User: The target is the manganese transport regulator.

Target sequence: MGTPSTLRTESSACCRIELTDTVEDYLKAIFAITSLGEPASTSGVAARLSVTPPSVTAMLHRMRDSGLVATTTWGHVLLTEHGAVHARSVVRRHRLLETFLHRVLGVSWDEVHEEAEVLEHHLSTRLENLIDAALGFPDRDPHGDPIPSVRGKHEEHGETPLAQSGPGDIFLVQRVYDTDSIALRHLAELDIRPGVSIEVERRPSDLAPMWVRVGGERCSLSCAVVNLIHGRIESSAAAS

Starting minibinder: SAARVLQIEWILKVLYRLVQRYHRQGKLSRREAREDLARFRRAIARTKERRREVRREERRLHLHQ

Modelled complex:
């Protein structure tokens, strides 16, 4: 039995389809969009991957022929059950790598995404599992995103945006979107990260900065930064 | 940037050594380790080519100063 498949050393439970780096990137993009409850359009996928719409159309055609995606009558893209298995595998590998890079190698949480994008295509399932064990089987990555198990569909929702909190609320940060590196560096400087509770003091309007207290220190968060933070209101002065 | 390419190369070398360590600990068979090391060797080689490309582009920009 000759060389391994060029891009993966193990077949999934449902097939032995060779997945290129590009196919894996598309699977992750579609997974991300649909996990938000949104339909994945050709334009939405193109924007997320920074590729042209014709390139997306061509790739989706190949992925449909391989049984990884299906299209609706409106031209939107959905993962098939087969495609979802592979998408969760790639997302798991990505998030385990981010956690390894951050906790073990000290890579900043605003840099881990880009590094993991390159590295995930080179990680075998066996090495992934050894890293998982070495990390103590983490449930979430450095940004608070759930790390999927191979068996199950993970939940990406049920968290409240910080923007919906009000004065006197104690807000537990659970997830911070990693779409803005400058914001992530700023939040790190303020010690705002998953697991931290913040006290909301004042929000004059949805367009004004939000004043918060973190560890007894007051700071202000721009509207753009507030919109990246998700979690849970643990207590409210009004509800006491 | 050149700094980011060097960081990726460093991380790949760490992973390469981690595979060697797991093999010594008996957590990877000889064949499994060989396969993983080959993957990282190829990735490191591509990173070296990427670094060469970045250096050429940087020289080009300096010459147009």
């Amino acid at each position: 039995m000759g060389t391994p498949s060029t891009l993966r050393t193990e077949s999934s439970a449902c097939c032995r389809i060779e997945l290129t780096d590009t196919v894996e990137d598309y699977l992750k993009a579609i997974f991300a969009i649909t996990s938000l409850g949104e339909p994945a359009s050709t334009s939405g996928v193109a924007a997320r991957l920074s590729v042209t719409p014709p390139s997306v159309t061509a790739m989706l055609h190949r992925m449909r022929d391989s049984g990884l995606v299906a299209t609706t009558t409106w031209g939107h893209v959905l993962l098939t059950e087969h495609g979802a298995v592979h998408a969760r595998s790639v997302v798991r590998r990505h998030r385990l790598l981010e956690t390894f890079l951050h906790r073990v190698l000290g890579v900043s949480w605003d840099e881990v995404h880009e590094e993991a994008e390159v590295l995930e295509h080179h990680l075998s399932t066996r090495l992934e599992n050894l890293i998982d064990a070495a990390l103590g089987f983490p449930d979430r990555d450095p940004h608070g995103d759930p790390i999927p198990s191979v068996r199950g569909k993970h939940e990406e929702h049920g968290e409240t945006p910080l923007a919906q909190s009000g004065p006197g609320d104690i807000f537990l940060v659970q997830r911070v979107y990693d779409t803005d590196s400058i914001a992530l560096r700023h939040l790190a400087e303020l010690d705002i990260r998953p697991g931290v509770s913040i006290e909301v003091e004042r929000r004059p309007s949805d367009l004004a900065p939000m004043w918060v207290r973190v560890g007894g220190e007051r700071c202000s968060l721009s509207c753009a930064v507030v919109n990246l933070i998700h979690g849970r209101i643990e207590s409210s002065a009004a509800a006491s | 940037s050149a700094a980011r390419v060097l960081q990726i190369e460093w991380i790949l070398k760490v992973l390469y050594r981690l595979v060697q360590r797991y093999h010594r600990q008996g957590k990877l068979s000889r064949r499994e380790a060989r396969e993983d090391l080959a993957r990282f060797r190829r990735a490191i080689a591509r990173t070296k080519e990427r670094r060469r490309e970045v250096r050429r582009e940087e020289r080009r920009l300096h010459l147009h100063q």

Every structure and outcome here is a computer prediction, with no laboratory measurement behind it. What does the binder substitution D36N do?

Advisor: D36N is predicted to diminish binding sharply. Asp36, on the binder's second helix, makes a hydrogen bond to the target's Ser124 and a salt bridge with its Arg126. Asparagine is about the same size and can still form hydrogen bonds, yet this variant has no reliable placement on the target. That suggests the negative charge matters. The starting design remains the running best.

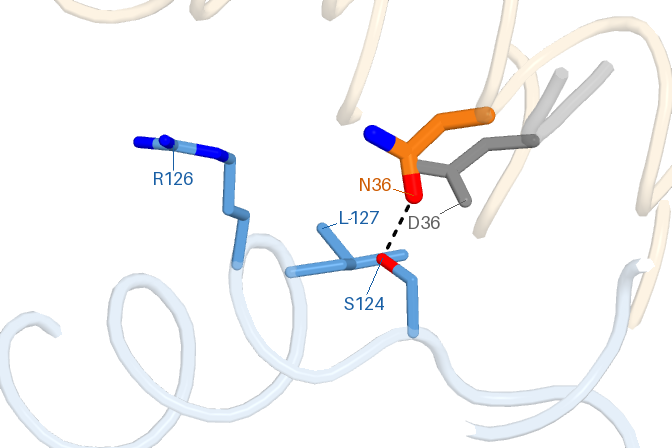
D36N is shown with the old side chain in gray, the new one in orange, and target residues Ser124, Arg126 and Leu127 in blue. These views use one predicted model apiece and draw its polar contacts as dashes; the discussion ignores those that don't recur across predictions.

User: What about I11K, on the binder's first helix?

Advisor: It is expected to hurt badly. Ile11 nestles against the target's Leu101, Leu105, Glu115 and Leu119, whereas the lysine variant yields no dependable complex. Lysine could in principle pair with the glutamate, but the cost of burying a charge among leucines probably outweighs that.

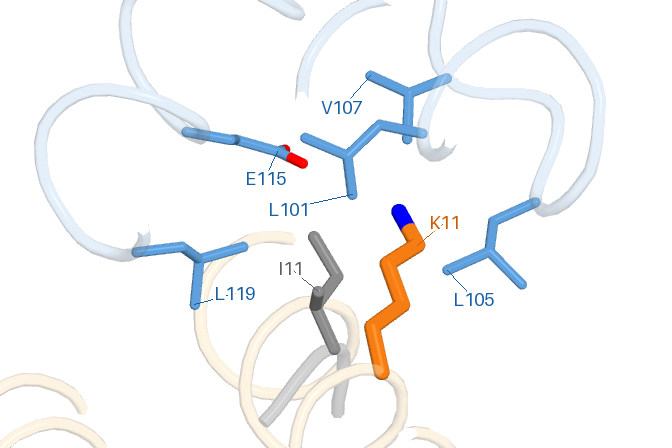
I11K is shown among target residues Leu101, Leu105, Glu115 and Leu119.

User: How does R39Y fare?

Advisor: This substitution is predicted to diminish binding greatly. Arg39, on the binder's second helix, only grazes the target's His122, Leu123 and Ser124, but with tyrosine the binder's position becomes uncertain. Such light contacts do not explain so large an effect, though a rigid ring may fit poorly where a flexible chain lay.

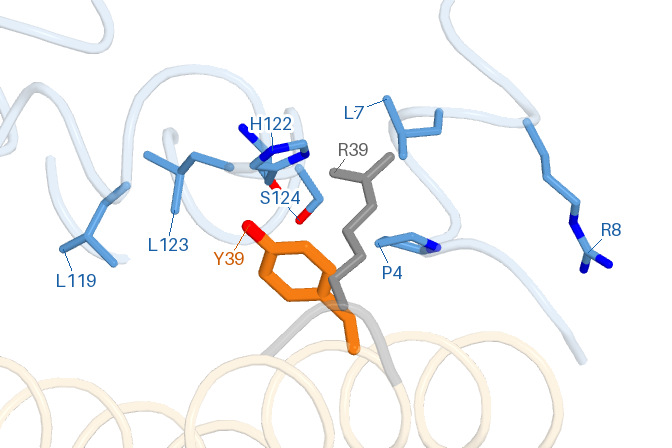
R39Y appears with target residues including Leu119, His122, Leu123 and Ser124.

User: And R39M at the same position?

Advisor: R39M is also expected to hurt severely. Methionine is long and flexible, yet it gives no trustworthy arrangement to compare with arginine's light contacts. Ring bulk therefore cannot account for both results. What the two variants share is the loss of arginine's charged, hydrogen-bonding tip, which may be the cause.

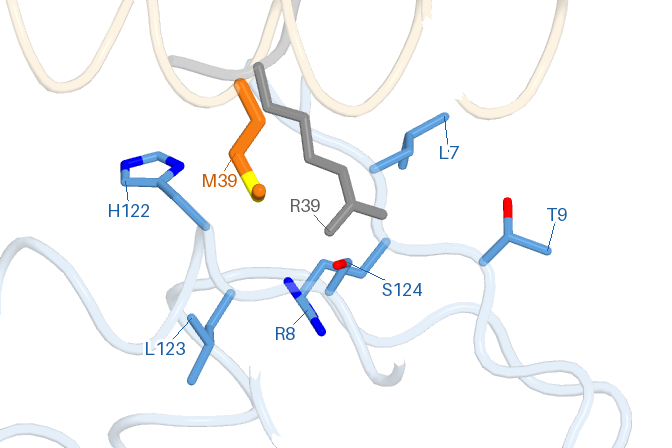
R39M is drawn with target residues including His122, Leu123 and Ser124.

User: What happens with K27L?

Advisor: Predicted binding is essentially unchanged. Lys27, in the loop between the binder's helices, rests against the target's Leu130, and leucine does the same. The contact probably relies on the hydrocarbon that both side chains offer. With no clear gain, the substitution is not carried forward.

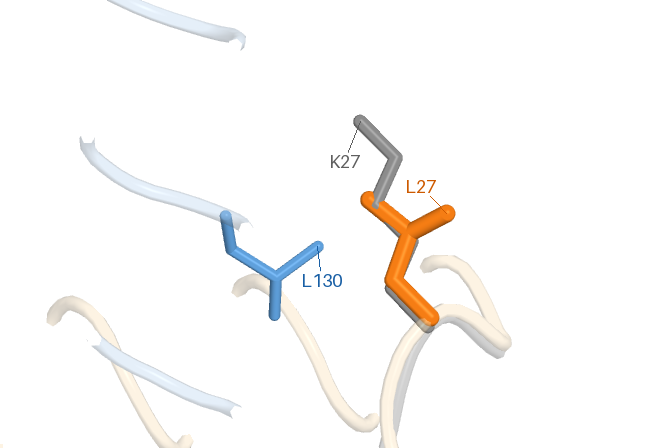
K27L is shown beside the target's Leu130.

User: What if Q7R and F40L are made together?

Advisor: The pair is predicted to diminish binding steeply. Gln7, on the binder's first helix, hydrogen-bonds to the target's Glu111 and Glu115, while Phe40, on the second, lies against the target's His122 and Leu127. The variant's own contacts are too uncertain to read. Leucine may fill the ring's space poorly, but this variant cannot separate the two substitutions.

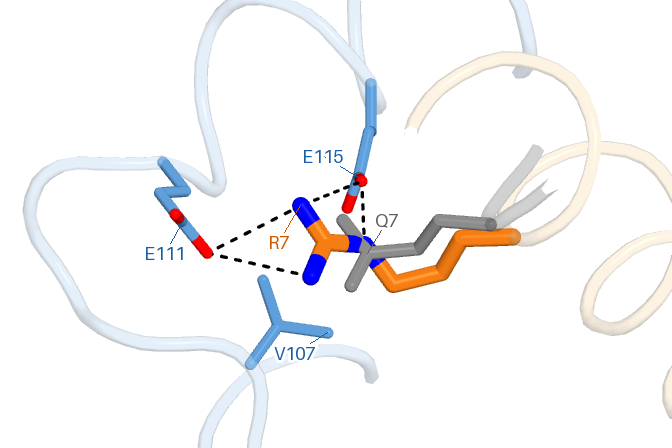
The Q7R substitution is shown with target residues Val107, Glu111 and Glu115.

User: What does R39D do?

Advisor: It is expected to hurt a great deal. Aspartate shortens the side chain and reverses its charge near the target's His122, Leu123 and Ser124, and no convincing complex emerges. Aromatic, hydrophobic and acidic replacements all fare poorly, so the binder's Arg39 seems to supply something that its sparse contacts do not reveal.

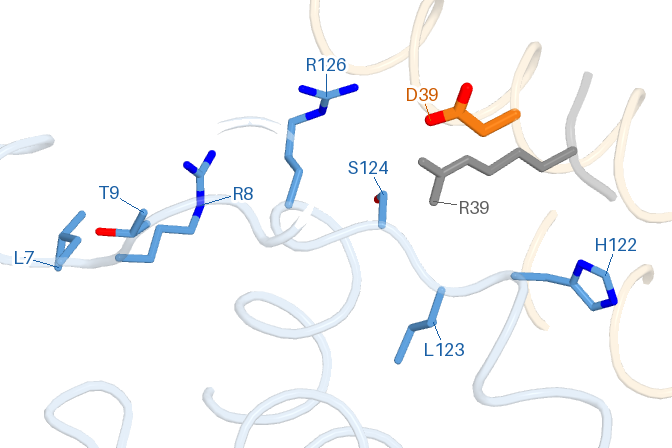
R39D appears with target residues including His122, Leu123, Ser124 and Arg126.

User: How about D36L?

Advisor: D36L is predicted to diminish binding heavily. Leucine's side chain can make neither aspartate's hydrogen bond to the target's Ser124 nor its salt bridge with Arg126, and the binder is no longer placed reliably. Taken with D36N, this points to a need for the carboxylate. The running best is still the starting design.

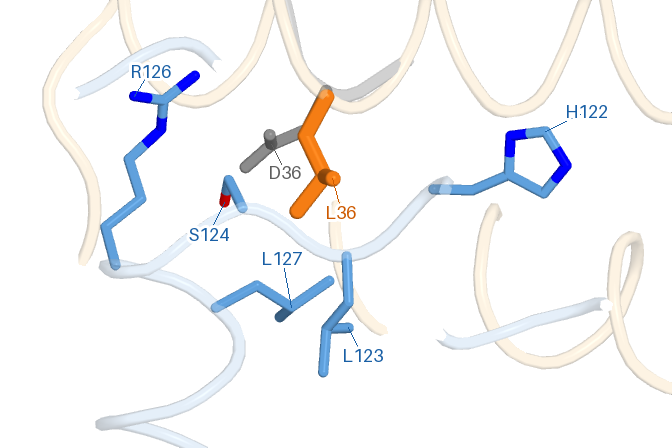
The D36L variant is laid onto the earlier design's pose, with target residues including Ser124, Arg126 and Leu127.

User: What comes of combining V5W and H62G?

Advisor: Together they are predicted to boost binding, and this variant becomes the running best. Val5, on the binder's first helix, has no consistent contact with the target, whereas the larger tryptophan reaches the target's Val118. Binder position 62, in a loop near the chain's end, makes no lasting contact as histidine or glycine. The added hydrophobic contact is a plausible explanation, but neither substitution is tested alone, so the gain belongs to the pair.

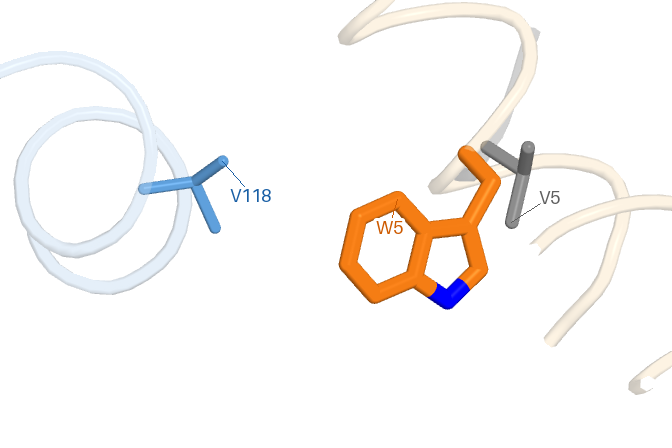
V5W is shown next to the target's Val118.

User: On that background, what do E32Q and E35D do together?

Advisor: They are expected to hurt badly, and neither is kept. Both glutamates sit on the binder's second helix and engage the target's Arg126: Glu32 through packing and a backbone hydrogen bond, Glu35 through a salt bridge. The variant has no well-defined binding arrangement. Removing one charge and shortening the reach of the other may loosen the hold on that arginine, though their separate shares are unknown.

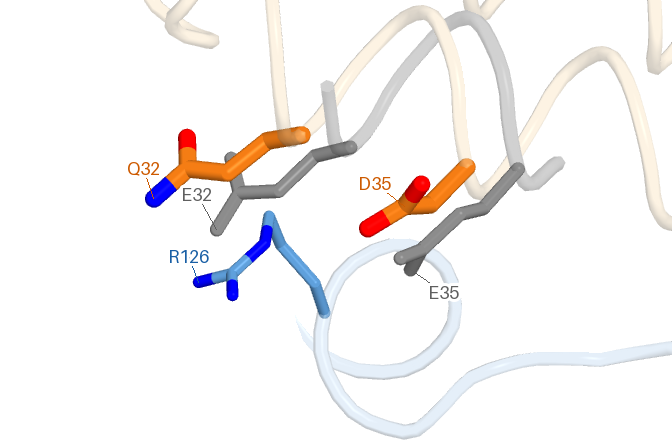
E32Q and E35D are drawn with the target's Arg126.

User: And E32M by itself?

Advisor: This single substitution is predicted to diminish binding drastically. Methionine could in principle lie along the target's Arg126 as Glu32 does, and it has the same backbone, yet no credible complex results. The binder's Glu32 may therefore contribute through its negative charge, even without a salt bridge of its own.

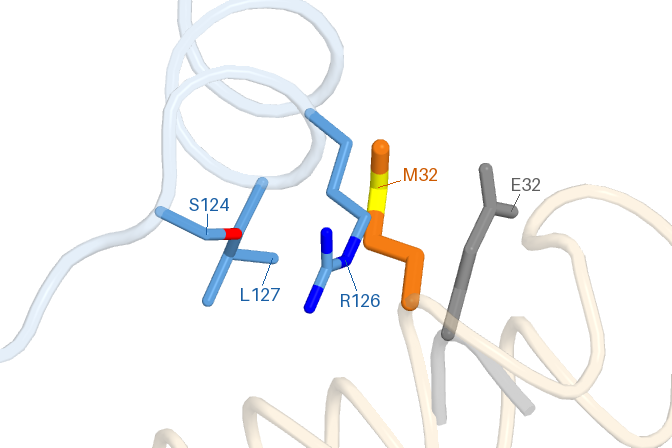
The E32M variant is overlaid on the earlier design's pose, with target residues Ser124, Arg126 and Leu127.

User: What does Q7R alone do to the running best?

Advisor: Q7R is expected to help, and it is carried forward. In the running best, the binder's Gln7 lies against the target's Glu115 and hydrogen-bonds to it. Arginine keeps that packing and forms salt bridges with both Glu111 and Glu115, so a long, positive side chain appears to suit this acidic patch. This casts suspicion on F40L in the earlier pairing, although that variant also lacks Trp5 and Gly62.

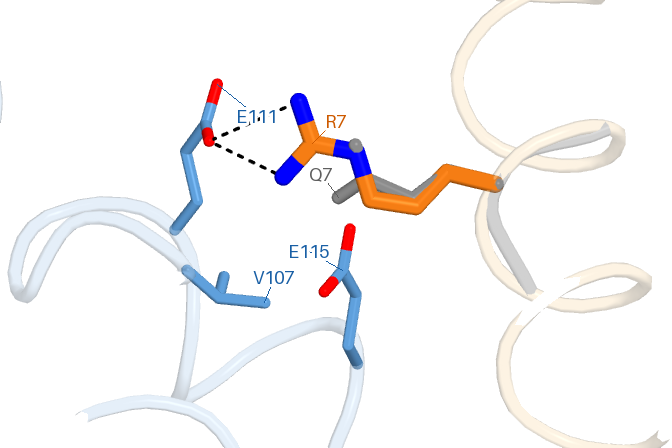
Q7R is shown with target residues Val107, Glu111 and Glu115.

User: What is the effect of R4F?

Advisor: It is predicted to boost binding, so Phe4 joins Trp5, Arg7 and Gly62 in the running best. Arg4, near the start of the binder's first helix, forms a salt bridge with the target's Glu114 and a hydrogen bond to its backbone. Phenylalanine gives those up and spreads across the target's Glu114, Glu115 and Val118. Exposed salt bridges often add little because water competes for the charges, and covering the valine and the glutamates' hydrocarbon stems may be worth more.

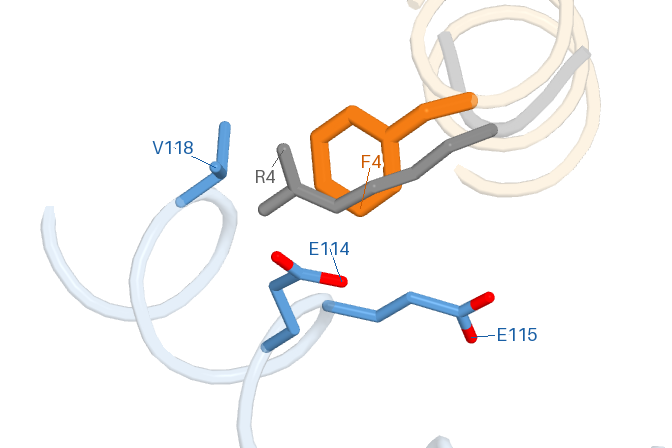
R4F appears with target residues Glu114, Glu115 and Val118.

User: How does the combination of E32I and E35D fare?

Advisor: It is expected to hurt severely, leaving the running best as it is. The binder's Glu32 leans on the target's Arg126 while Glu35 forms a salt bridge with it, and after the substitutions the docking is unreliable. Every variant that removes the charge at position 32 fares poorly. E35D appears only alongside such a change, so its own effect is unresolved.

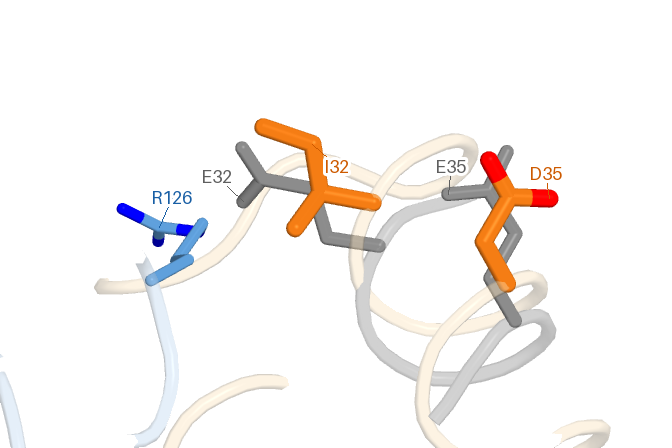
E32I and E35D are shown with the target's Arg126.

User: What about R46Q?

Advisor: It makes no appreciable difference to predicted binding and is not kept. In the running best, Arg46 on the second helix only brushes the target's His122, and glutamine does likewise. The position probably lies at the rim of the interface, where its charge matters little.

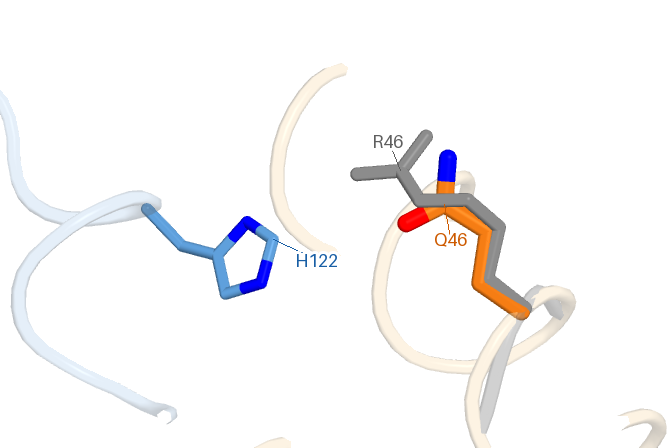
R46Q is drawn near the target's His122.

User: What happens with F4L and F40E together?

Advisor: This variant is predicted to diminish binding greatly and is set aside. The binder's Phe4 covers the target's Glu114, Glu115 and Val118, and its Phe40 meets the target's His122 and Leu127. Without those rings, the binder cannot be positioned with any certainty. Leucine offers less surface, and glutamate would put a charge against hydrophobic Leu127, so either or both could be responsible.

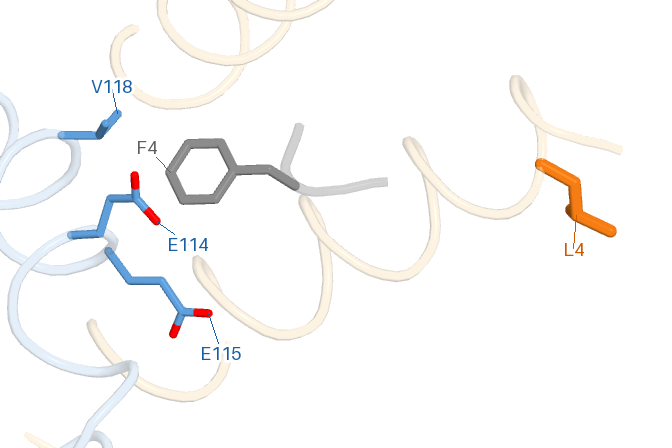
F4L is shown with the variant laid onto the earlier design's pose, beside target residues Glu114, Glu115 and Val118.

User: Which variant ranks highest overall?

Advisor: The one carrying R4F, V5W, Q7R and H62G. Together these are predicted to boost binding greatly over the start, and the interface is modelled with confidence. In this complex, the binder's Arg7 retains its salt bridge with the target's Glu115, though the one with Glu111 is not seen, and the binder's Arg39 rests against the target's Ser124.

Final sequence: SAAFWLRIEWILKVLYRLVQRYHRQGKLSRREAREDLARFRRAIARTKERRREVRREERRLGLHQ

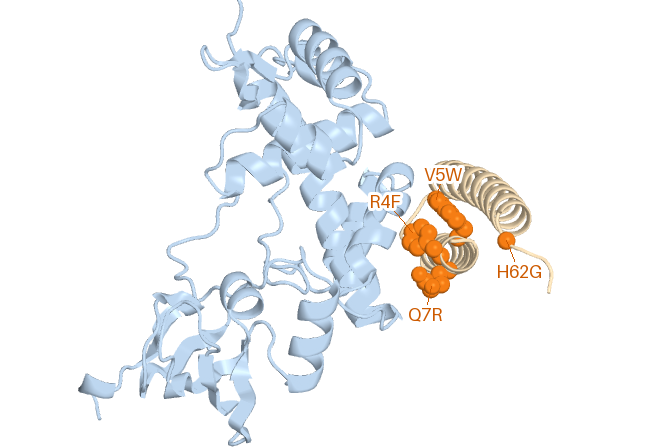
The whole final complex is shown with the target in pale blue, the binder in pale orange, and side chains that differ from the start as orange spheres.

User: What does this target want from a binder?

Advisor: The predictions favor a hydrophobic face on the binder's first helix. Ile8, Trp10, Ile11, Leu12, Val14, Leu15, Leu18, Val19 and Tyr22 cover a target surface formed by Phe100, Leu101, Leu105, Val118, Leu119, Leu127 and Leu130, although only position 11 of that face is varied here. Near the start of that helix, they favor phenylalanine at position 4 over the target's Val118 and arginine at 7 facing its Glu115. Tryptophan at 5 also reaches Val118, but is supported only together with Gly62.

On the second helix, they favor acidic side chains at 32, 35 and 36 around the target's Arg126, with the clearest evidence for Glu32 and Asp36. They also favor keeping Arg39 near the target's Ser124, and probably Phe40 against its His122 and Leu127. Binder positions 27 and 46 tolerate leucine and glutamine, respectively. The changes to avoid, as each is expected to hurt, are putting a charge like lysine's at 11, neutralizing 32 or 36, and replacing Arg39, however slight its contacts look.